Target, L-2-amino-thiazoline-4-carboxylic acid hydrolase from a Gammaproteobacteria bacterium: MEPIAYLDRVKIQIEILLPLYRRLRQEIGATRAAELLREAVDEYARGVGAAAAAAPGSSLDRLRSLMPMFVAGAALEVEPLADDARNLAMNVRRCKYAEFFQSIGEPEFGAMITCDMDPPMTAGIGDDLELERSQTILKGGSHCDFRWRAKD

Starting design, a 69-residue minibinder: MTENEKVKKVVEEVGMDAFAEAFKLGDKEKLEEAREEFLRKMSGGLTDKEQVLVGIQLSAKIADILMEN

Co-folded model of the target and the binder:
Amino acid sequence: MEPIAYLDRVKIQIEILLPLYRRLRQEIGATRAAELLREAVDEYARGVGAAAAAAPGSSLDRLRSLMPMFVAGAALEVEPLADDARNLAMNVRRCKYAEFFQSIGEPEFGAMITCDMDPPMTAGIGDDLELERSQTILKGGSHCDFRWRAKD
Amino acid sequence: MTENEKVKKVVEEVGMDAFAEAFKLGDKEKLEEAREEFLRKMSGGLTDKEQVLVGIQLSAKIADILMEN
């Protein structure tokens, strides 16, 4: 069986997670449901980053090891900007995750379970990594402006 | 029992096989049945936070199973 693209993985996950989240939104309100989801995603994403820390190399090298998974199946149209010992920077000009969540009317939910994983995942990889990202396509930006930097 | 231990136990008790089979076969009726049972279990004895934690962990485990094949 062919491995599935990461976007297809996300689609599988939301068949389980989204009905639960929608019910919670109805029962406890959108604000509280979002708070719980963000908290849970933060915990999960930190764990994803921590698992990647088992790989050899610098924290930035470990981050690089995760990137092929996210871009698989041409899910991201990436404009590379910097890739050196201390920097990994790119703009994402097209994002199929954003298109998908927009198409199902759940851009806010989609951003919480995709875009918002990136900062806690970065922290889980290593305390020496910083992510600056001021916007994402799914949150209404023209592009995603990823700027990872290794601290001294 | 800690929150993490309770969440892990519930994830193990929910029918991951039913979800995985439904996804592999593309069987909408089996998927709906698995989803209904999942939602029923979530409403029994779990806090709202525990429900979300189970949802994330279960969905991730099912996706992992499918990606390995």
């Amino acid at each position: 069986m062919e491995p599935i693209a990461y976007l297809d993985r996300v689609k599988i996950q939301i068949e389980i997670l989204l009905p639960l989240y929608r019910r919670l939104r109805q029962e406890i309100g959108a604000t509280r449901a979002a708070e719980l989801l963000r908290e849970a995603v933060d915990e999960y994403a930190r764990g994803v980053g921590a698992a990647a820390a088992a790989a050899p190399g610098s924290s930035l090298d470990r981050l690089r090891s995760l990137m092929p998974m996210f871009v698989a199946g041409a899910a991201l149209e990436v404009e590379p900007l910097a890739d050196d010992a201390r920097n990994l920077a790119m703009n994402v000009r097209r994002c199929k995750y954003a298109e998908f969540f927009q198409s199902i009317g759940e851009p806010e939910f989609g951003a919480m379970i995709t875009c918002d994983m990136d900062p806690p995942m970065t922290a889980g990889i290593g305390d020496d990594l910083e992510l600056e990202r001021s916007q994402t396509i799914l949150k209404g930006g023209s592009h995603c402006d990823f700027r990872w930097r290794a601290k001294d | 029992m800690t929150e993490n231990e309770k969440v892990k136990k519930v994830v193990e008790e929910v029918g991951m096989d039913a979800f995985a089979e439904a996804f592999k076969l593309g069987d909408k009726e089996k998927l709906e049945e698995a989803r209904e049972e999942f939602l029923r279990k979530m409403s029994g004895g779990l806090t709202d936070k525990e429900q979300v934690l189970v949802g994330i962990q279960l969905s991730a485990k099912i996706a992992d199973i499918l990606m390995e094949n």

The site is a mostly helical surface, where the target's I12, I16, L17, L20, L24, L37, A40 and Y44 form a hydrophobic patch bordered by the charged R9, E15, R23 and E43. The starting binder lays its third helix along this patch, with further contacts from its first two helices.

All structures and binding effects here are inferred by computation, and none is measured. Each trial makes substitutions in the template, meaning the best design so far, and is judged against it.

## Trial 1: A60Y and L66Q

In our computational screen, A60Y with L66Q is predicted to weaken binding sharply. Both sit in binder helix 3. A60 touches the target's Y44 and hydrogen-bonds through its backbone to R9. The much larger tyrosine keeps Y44 and reaches Q13, but loses that bond. Q66 meets the target's I12 as leucine does. Crowding at 60 is a plausible cause, though the two changes are not separated.

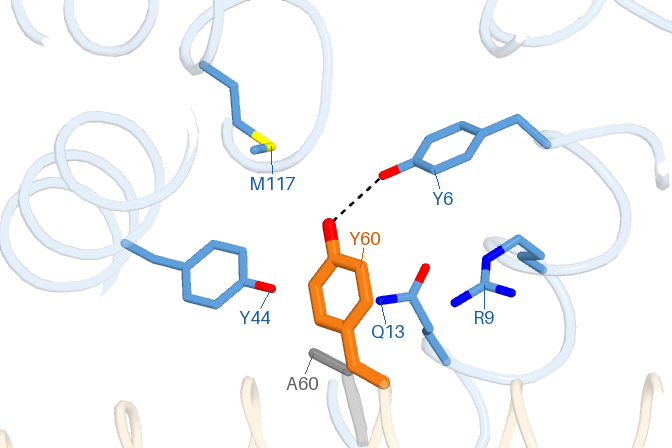
A60Y near the target's R9, Q13 and Y44, with the old side chain in gray, the new one in orange and target residues in blue. In every panel, a dashed line is a polar contact in that particular model; the text goes by what most predictions agree on, which may be fewer bonds.

## Trial 2: F23I

The predicted binding call for F23I is a loss. In binder helix 1, F23 rests against the target's I12 and E15, while the shorter isoleucine reaches only E15. The binder's S59 gains a hydrogen bond to the target's Q13, which apparently does not make up for the lost hydrophobic contact.

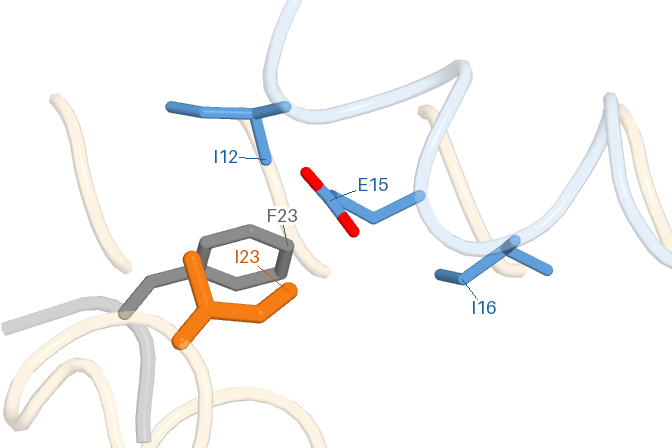
F23I beside the target's I12, E15 and I16.

## Trial 3: F23M and N69H

Binding-wise, the F23M and N69H variant is predicted to be impaired. Methionine touches the target's E15 and I16 but, like isoleucine, misses I12. The binder's last residue, 69, stays clear of the target in either form. Together, the two trials at 23 suggest that this pose prefers the broad aromatic ring.

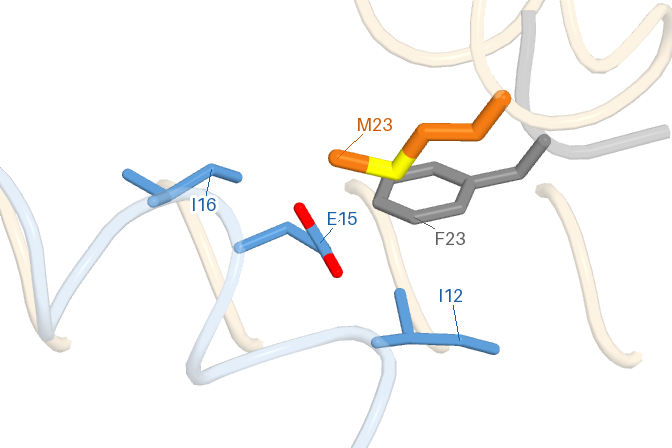
F23M with the target's I12, E15 and I16.

## Trial 4: L39R and Q51L

If L39R and Q51L are made, binding is likely to be far poorer. In the template, binder L39 in helix 2 and Q51 in helix 3 both touch the target's L20 and hydrogen-bond to R23, L39 through its backbone. The variant cannot be placed reliably, so its contacts are unknown. A positive charge near R23 could hurt, as could losing the glutamine's hydrogen bond.

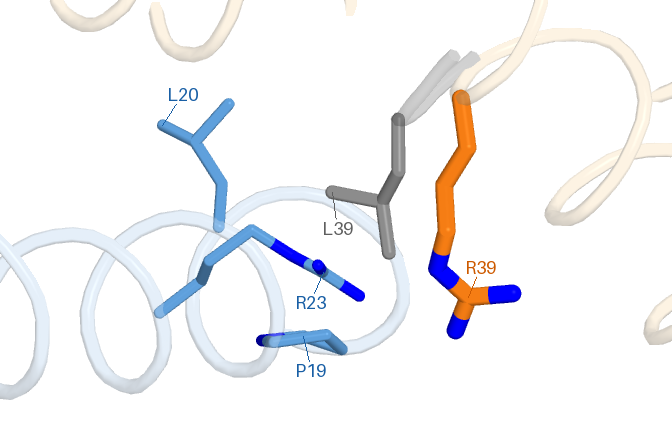
L39R near the target's P19, L20 and R23.

## Trial 5: M16E

M16E is expected to improve binding. Neither residue at this position in binder helix 1 makes a lasting contact with the target, and the binder's A60 even loses its bond to the target's R9. The contacts do not explain the gain. M16E joins the template.

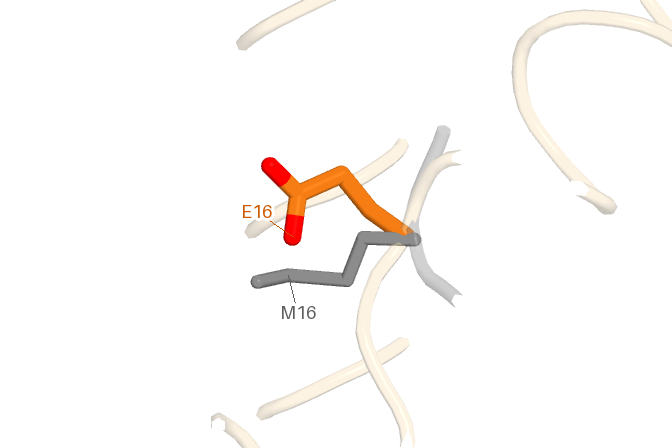
M16E, with no target residue close enough to draw.

## Trial 6: E3R and R35I

Our screen predicts that E3R with R35I weakens binding. In binder helix 1, E3R turns a like-charge encounter with the target's E43 into a salt bridge. In helix 2, R35I keeps contact with the target's P19 but gives up a salt bridge and a hydrogen bond to E15. The binder's S43 also loses its bond to the target's R23. These losses may outweigh the new charge pair.

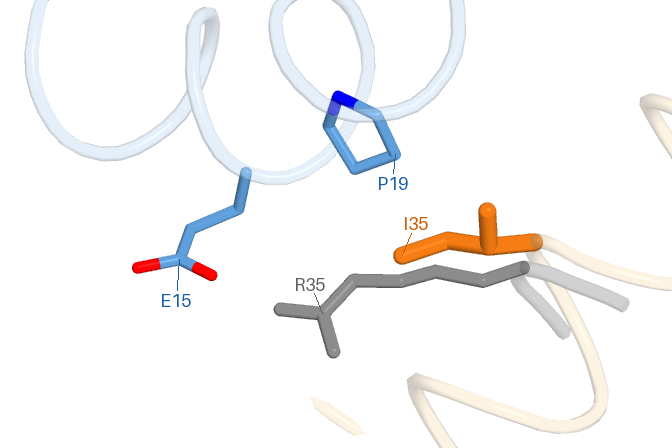
R35I beside the target's E15 and P19.

## Trial 7: E36K and V52L

For E36K with V52L, the computed call is a gain in binding. In binder helix 3, V52 touches the target's L37 and A40, whereas the longer leucine spreads across L20, L24, L36 and L37. Fuller hydrophobic packing is the likelier explanation, since binder position 36 in helix 2 stays off the target, but a contribution from its charge reversal cannot be excluded. Both substitutions enter the template.

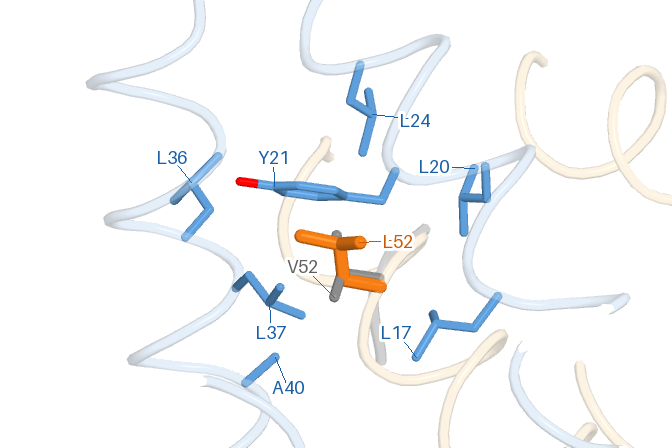
V52L among the target's L20, L24, L36, L37 and A40.

## Trial 8: K28P

In predicted binding, the K28P variant is about unchanged. Neither side chain at this position in binder helix 2 engages the target. Proline often disrupts helices, but this spot seems to tolerate it. The template keeps lysine.

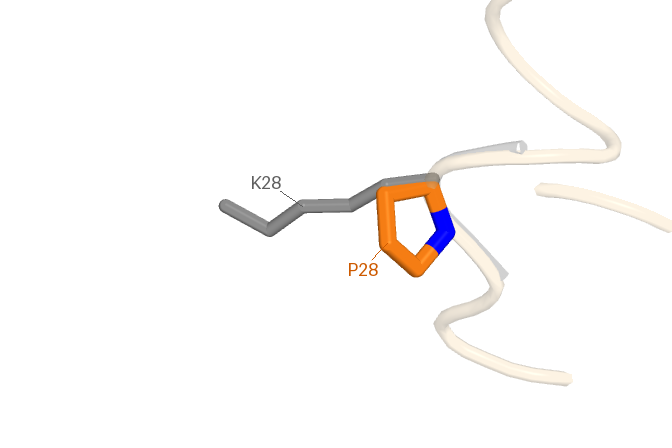
K28P, with no target residue near enough to show.

## Trial 9: F19L

With F19L, binding is likely to be much poorer. F19 in binder helix 1 lies against the target's I16, which the smaller leucine only grazes. The binder's A63 also loses touch with the target's R9. The ring may both cover I16 and help seat the neighboring helix.

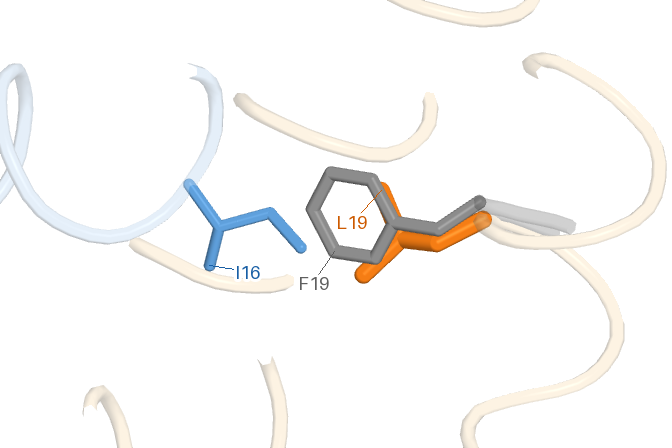
F19L next to the target's I16.

## Trial 10: V10I and L52V

V10I with L52V is expected to weaken binding. Returning binder position 52 to valine gives up the target's L20, L24 and L36, leaving it against L37 and A40. That fits a preference for leucine, but V10I in helix 1 could also contribute, even without touching the target.

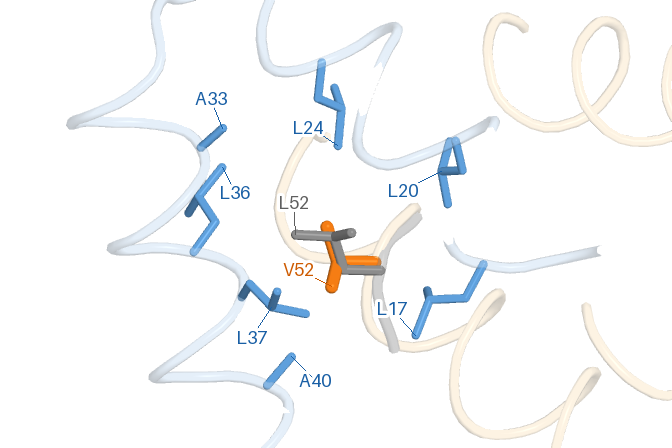
L52V facing the target's L20, L24, L36, L37 and A40.

## Trial 11: V10I, E13D and L52V

In the screen, V10I, E13D and L52V together are predicted to weaken binding severely. Binder V52 again misses the target's L20 and L24. The addition since trial 10 is E13D in helix 1, which makes no sustained target contact. Aspartate is a poorer helix former than glutamate, so the deeper loss may arise within the binder.

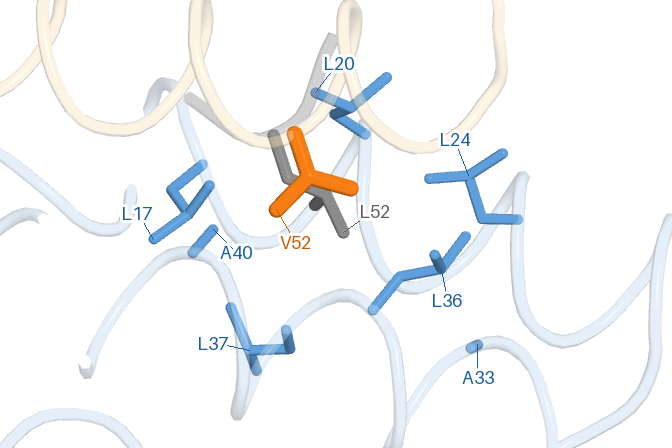
L52V near the target's L20, L24, L36, L37 and A40.

## Trial 12: V10I

The predicted call for V10I alone is a loss of binding. Neither valine nor isoleucine at this binder position holds a contact with the target, so the interface offers no explanation. The result does mean that the loss in trial 10 cannot simply be assigned to L52V.

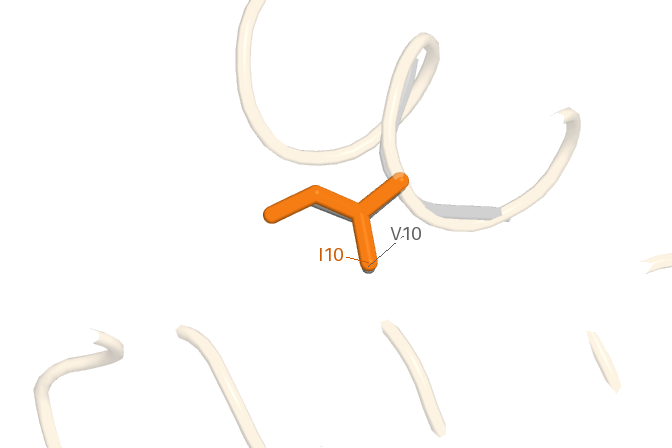
V10I, with no target residue within drawing range.

## Trial 13: V10I, E13D and G45D

Binding for the V10I, E13D and G45D variant is modelled as badly impaired. None of these binder positions engages the target, though the binder's S43 loses its hydrogen bond to the target's R23. Replacing the flexible G45 may strain the loop just after S43. E13D is also suspect, since it again accompanies a large loss.

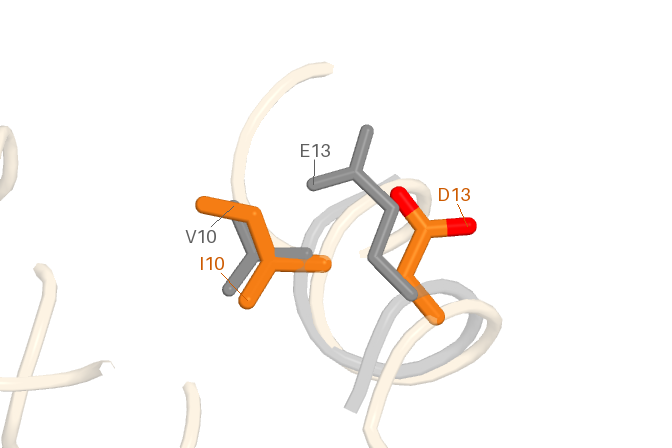
V10I and E13D, with no target residue close enough to draw.

## Trial 14: F19L and L53M

If F19L is paired with L53M, binding is likely to be far poorer. Binder L19 does reach the target's I16 this time, and methionine in helix 3 touches the target's A40 as L53 does. F19L alone already gives a large predicted loss, so L53M shows no sign of rescuing it, and merely touching I16 seems insufficient.

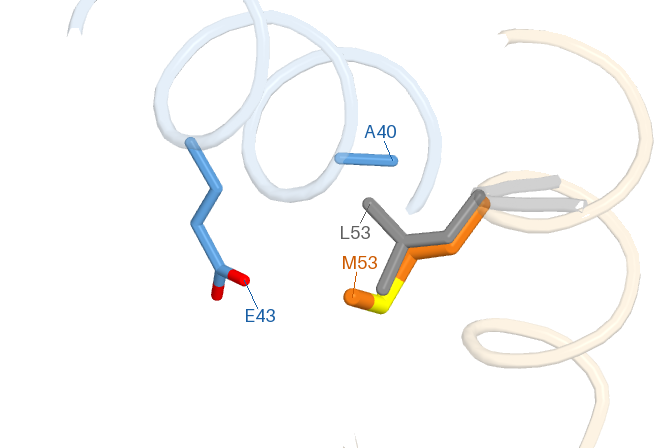
L53M beside the target's A40 and E43.

## Trial 15: S43Y

S43Y is expected to weaken binding. The small S43 in binder helix 2 hydrogen-bonds to the target's R23. Tyrosine instead leans against R23 and bonds to the target's E27. The original bond may be worth more, or the ring may be too bulky for this edge of the site.

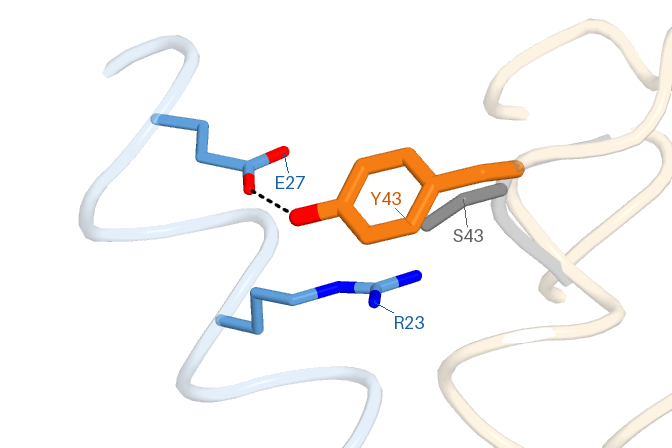
S43Y with the target's R23 and E27.

## Trial 16: V10I, D17E and K41I

Our screen predicts that V10I, D17E and K41I together strengthen binding. The pose shifts, and two helix 1 positions that were off the target now meet it: I10 nestles against the target's R23, L24 and E27, and the longer E17 forms a salt bridge with R23. I41 in helix 2 stays out of contact.

The binder's E3 also leaves the like-charged E43 of the target for a salt bridge with R32, while binder F19 and F23 come away from the target's I16 and I12. Since V10I alone is a predicted loss, the gain appears to depend on its partners and the new pose. All three substitutions enter the template.

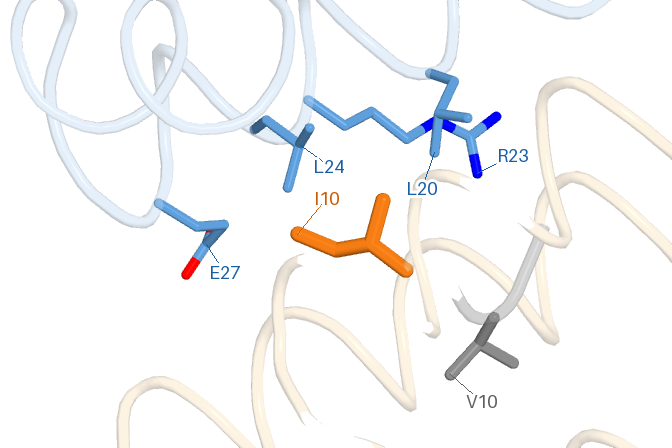
V10I near the target's L20, R23, L24 and E27, with the old binder laid onto the new pose.

## Trial 17: L52F

The computed binding call for L52F is essentially no change. Binder L52 now touches the target's L20, L24, L36, L37 and A40. Phenylalanine keeps these and adds Y21, so the pocket appears to have room for a ring without rewarding it. Leucine stays.

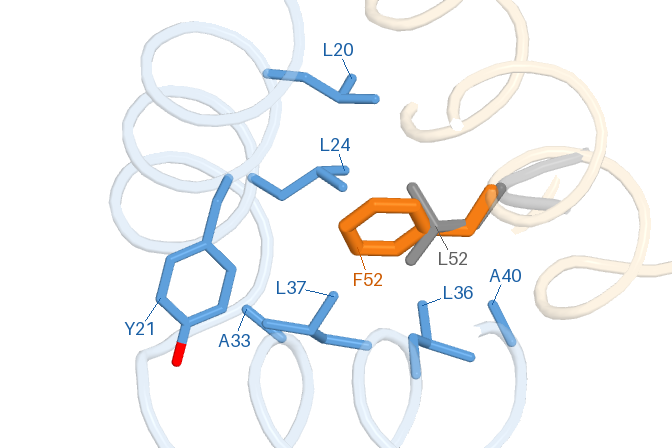
L52F among the target's L20, Y21, L24, L36, L37 and A40.

## Trial 18: L66Q

Binding-wise, the L66Q variant is predicted to be about the same. Near the end of binder helix 3, L66 only brushes the target's I12, and glutamine sits against it with no evident benefit. This tolerance points toward A60Y as the problem in trial 1, although the pose has since changed. The template keeps leucine.

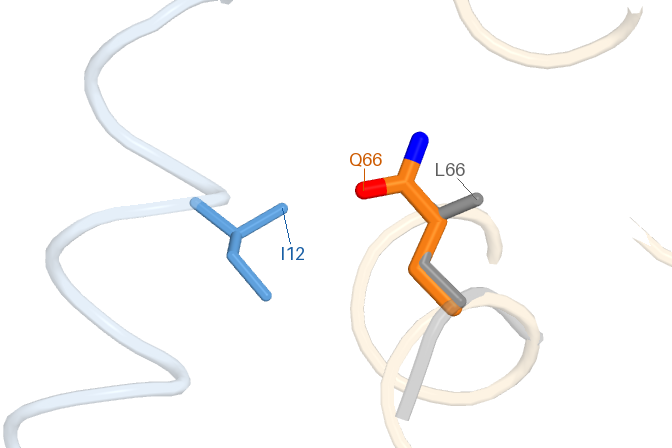
L66Q beside the target's I12.

## Trial 19: E17M, L53Q and S59N

If E17M, L53Q and S59N are made, binding is likely to be much poorer. Binder M17 cannot form the salt bridge to the target's R23. Q53 keeps the target's E43 but loses Y44. N59 bonds to the backbone of the target's Q13 and gives up serine's contact with L17. Each change removes something, so none can be singled out, and the template stands.

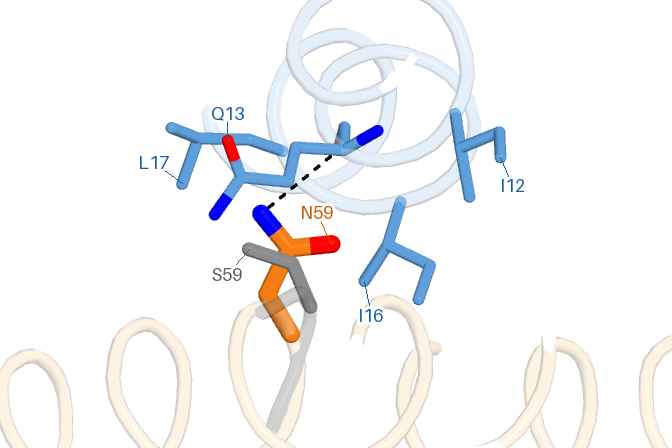
S59N near the target's I12, Q13, I16 and L17.

## The final design

The best design comes from trial 16 and carries V10I, M16E, D17E, E36K, K41I and V52L. It is predicted to bind far better than the start, with a confidently modelled interface formed by helices 1 and 3.

Final sequence: MTENEKVKKIVEEVGEEAFAEAFKLGDKEKLEEARKEFLRIMSGGLTDKEQLLVGIQLSAKIADILMEN

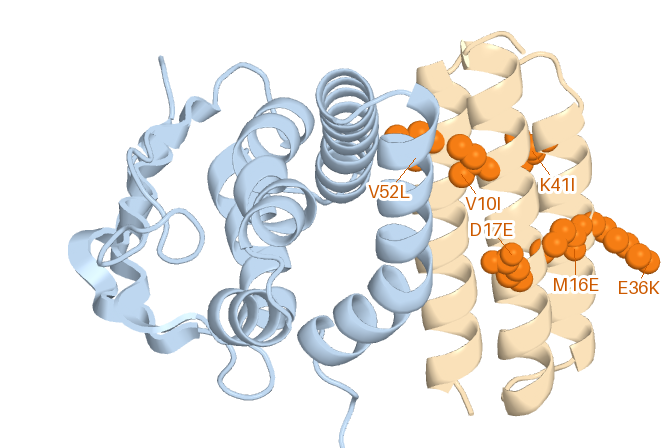
The whole final complex, with the target in pale blue, the binder in pale orange and the side chains that differ from the start as orange spheres.

## What this target wants

The predictions favor hydrophobic side chains along the target's central patch. Binder position 52 suits leucine or phenylalanine, either of which reaches L20, L24, L36, L37 and A40. In the final pose, binder L53 and I56 cover the target's Y44, V7 and I10 meet L24, and V14, A18 and I62 meet I16. The small S59 fits against the target's L17 while hydrogen-bonding to Q13, and M67 covers I4 and I12.

Around the rim, the favored design pairs opposite charges: binder E17 with the target's R23, E3 and D48 with R32, D64 with R9, and K49 with E43. Many of these contacts are never tested on their own.

The predictions argue against replacing binder F19 or F23 with smaller side chains in the starting pose, and against tyrosine at 43. Variants with tyrosine at 60 or aspartate at 13, or that give up the polar contacts to the target's E15 or R23, also fare poorly, though always alongside other changes. Preferences can depend on context: isoleucine at binder position 10 is disfavored alone, yet belongs to the best predicted interface once helix 1 lies against the target's R23 and L24.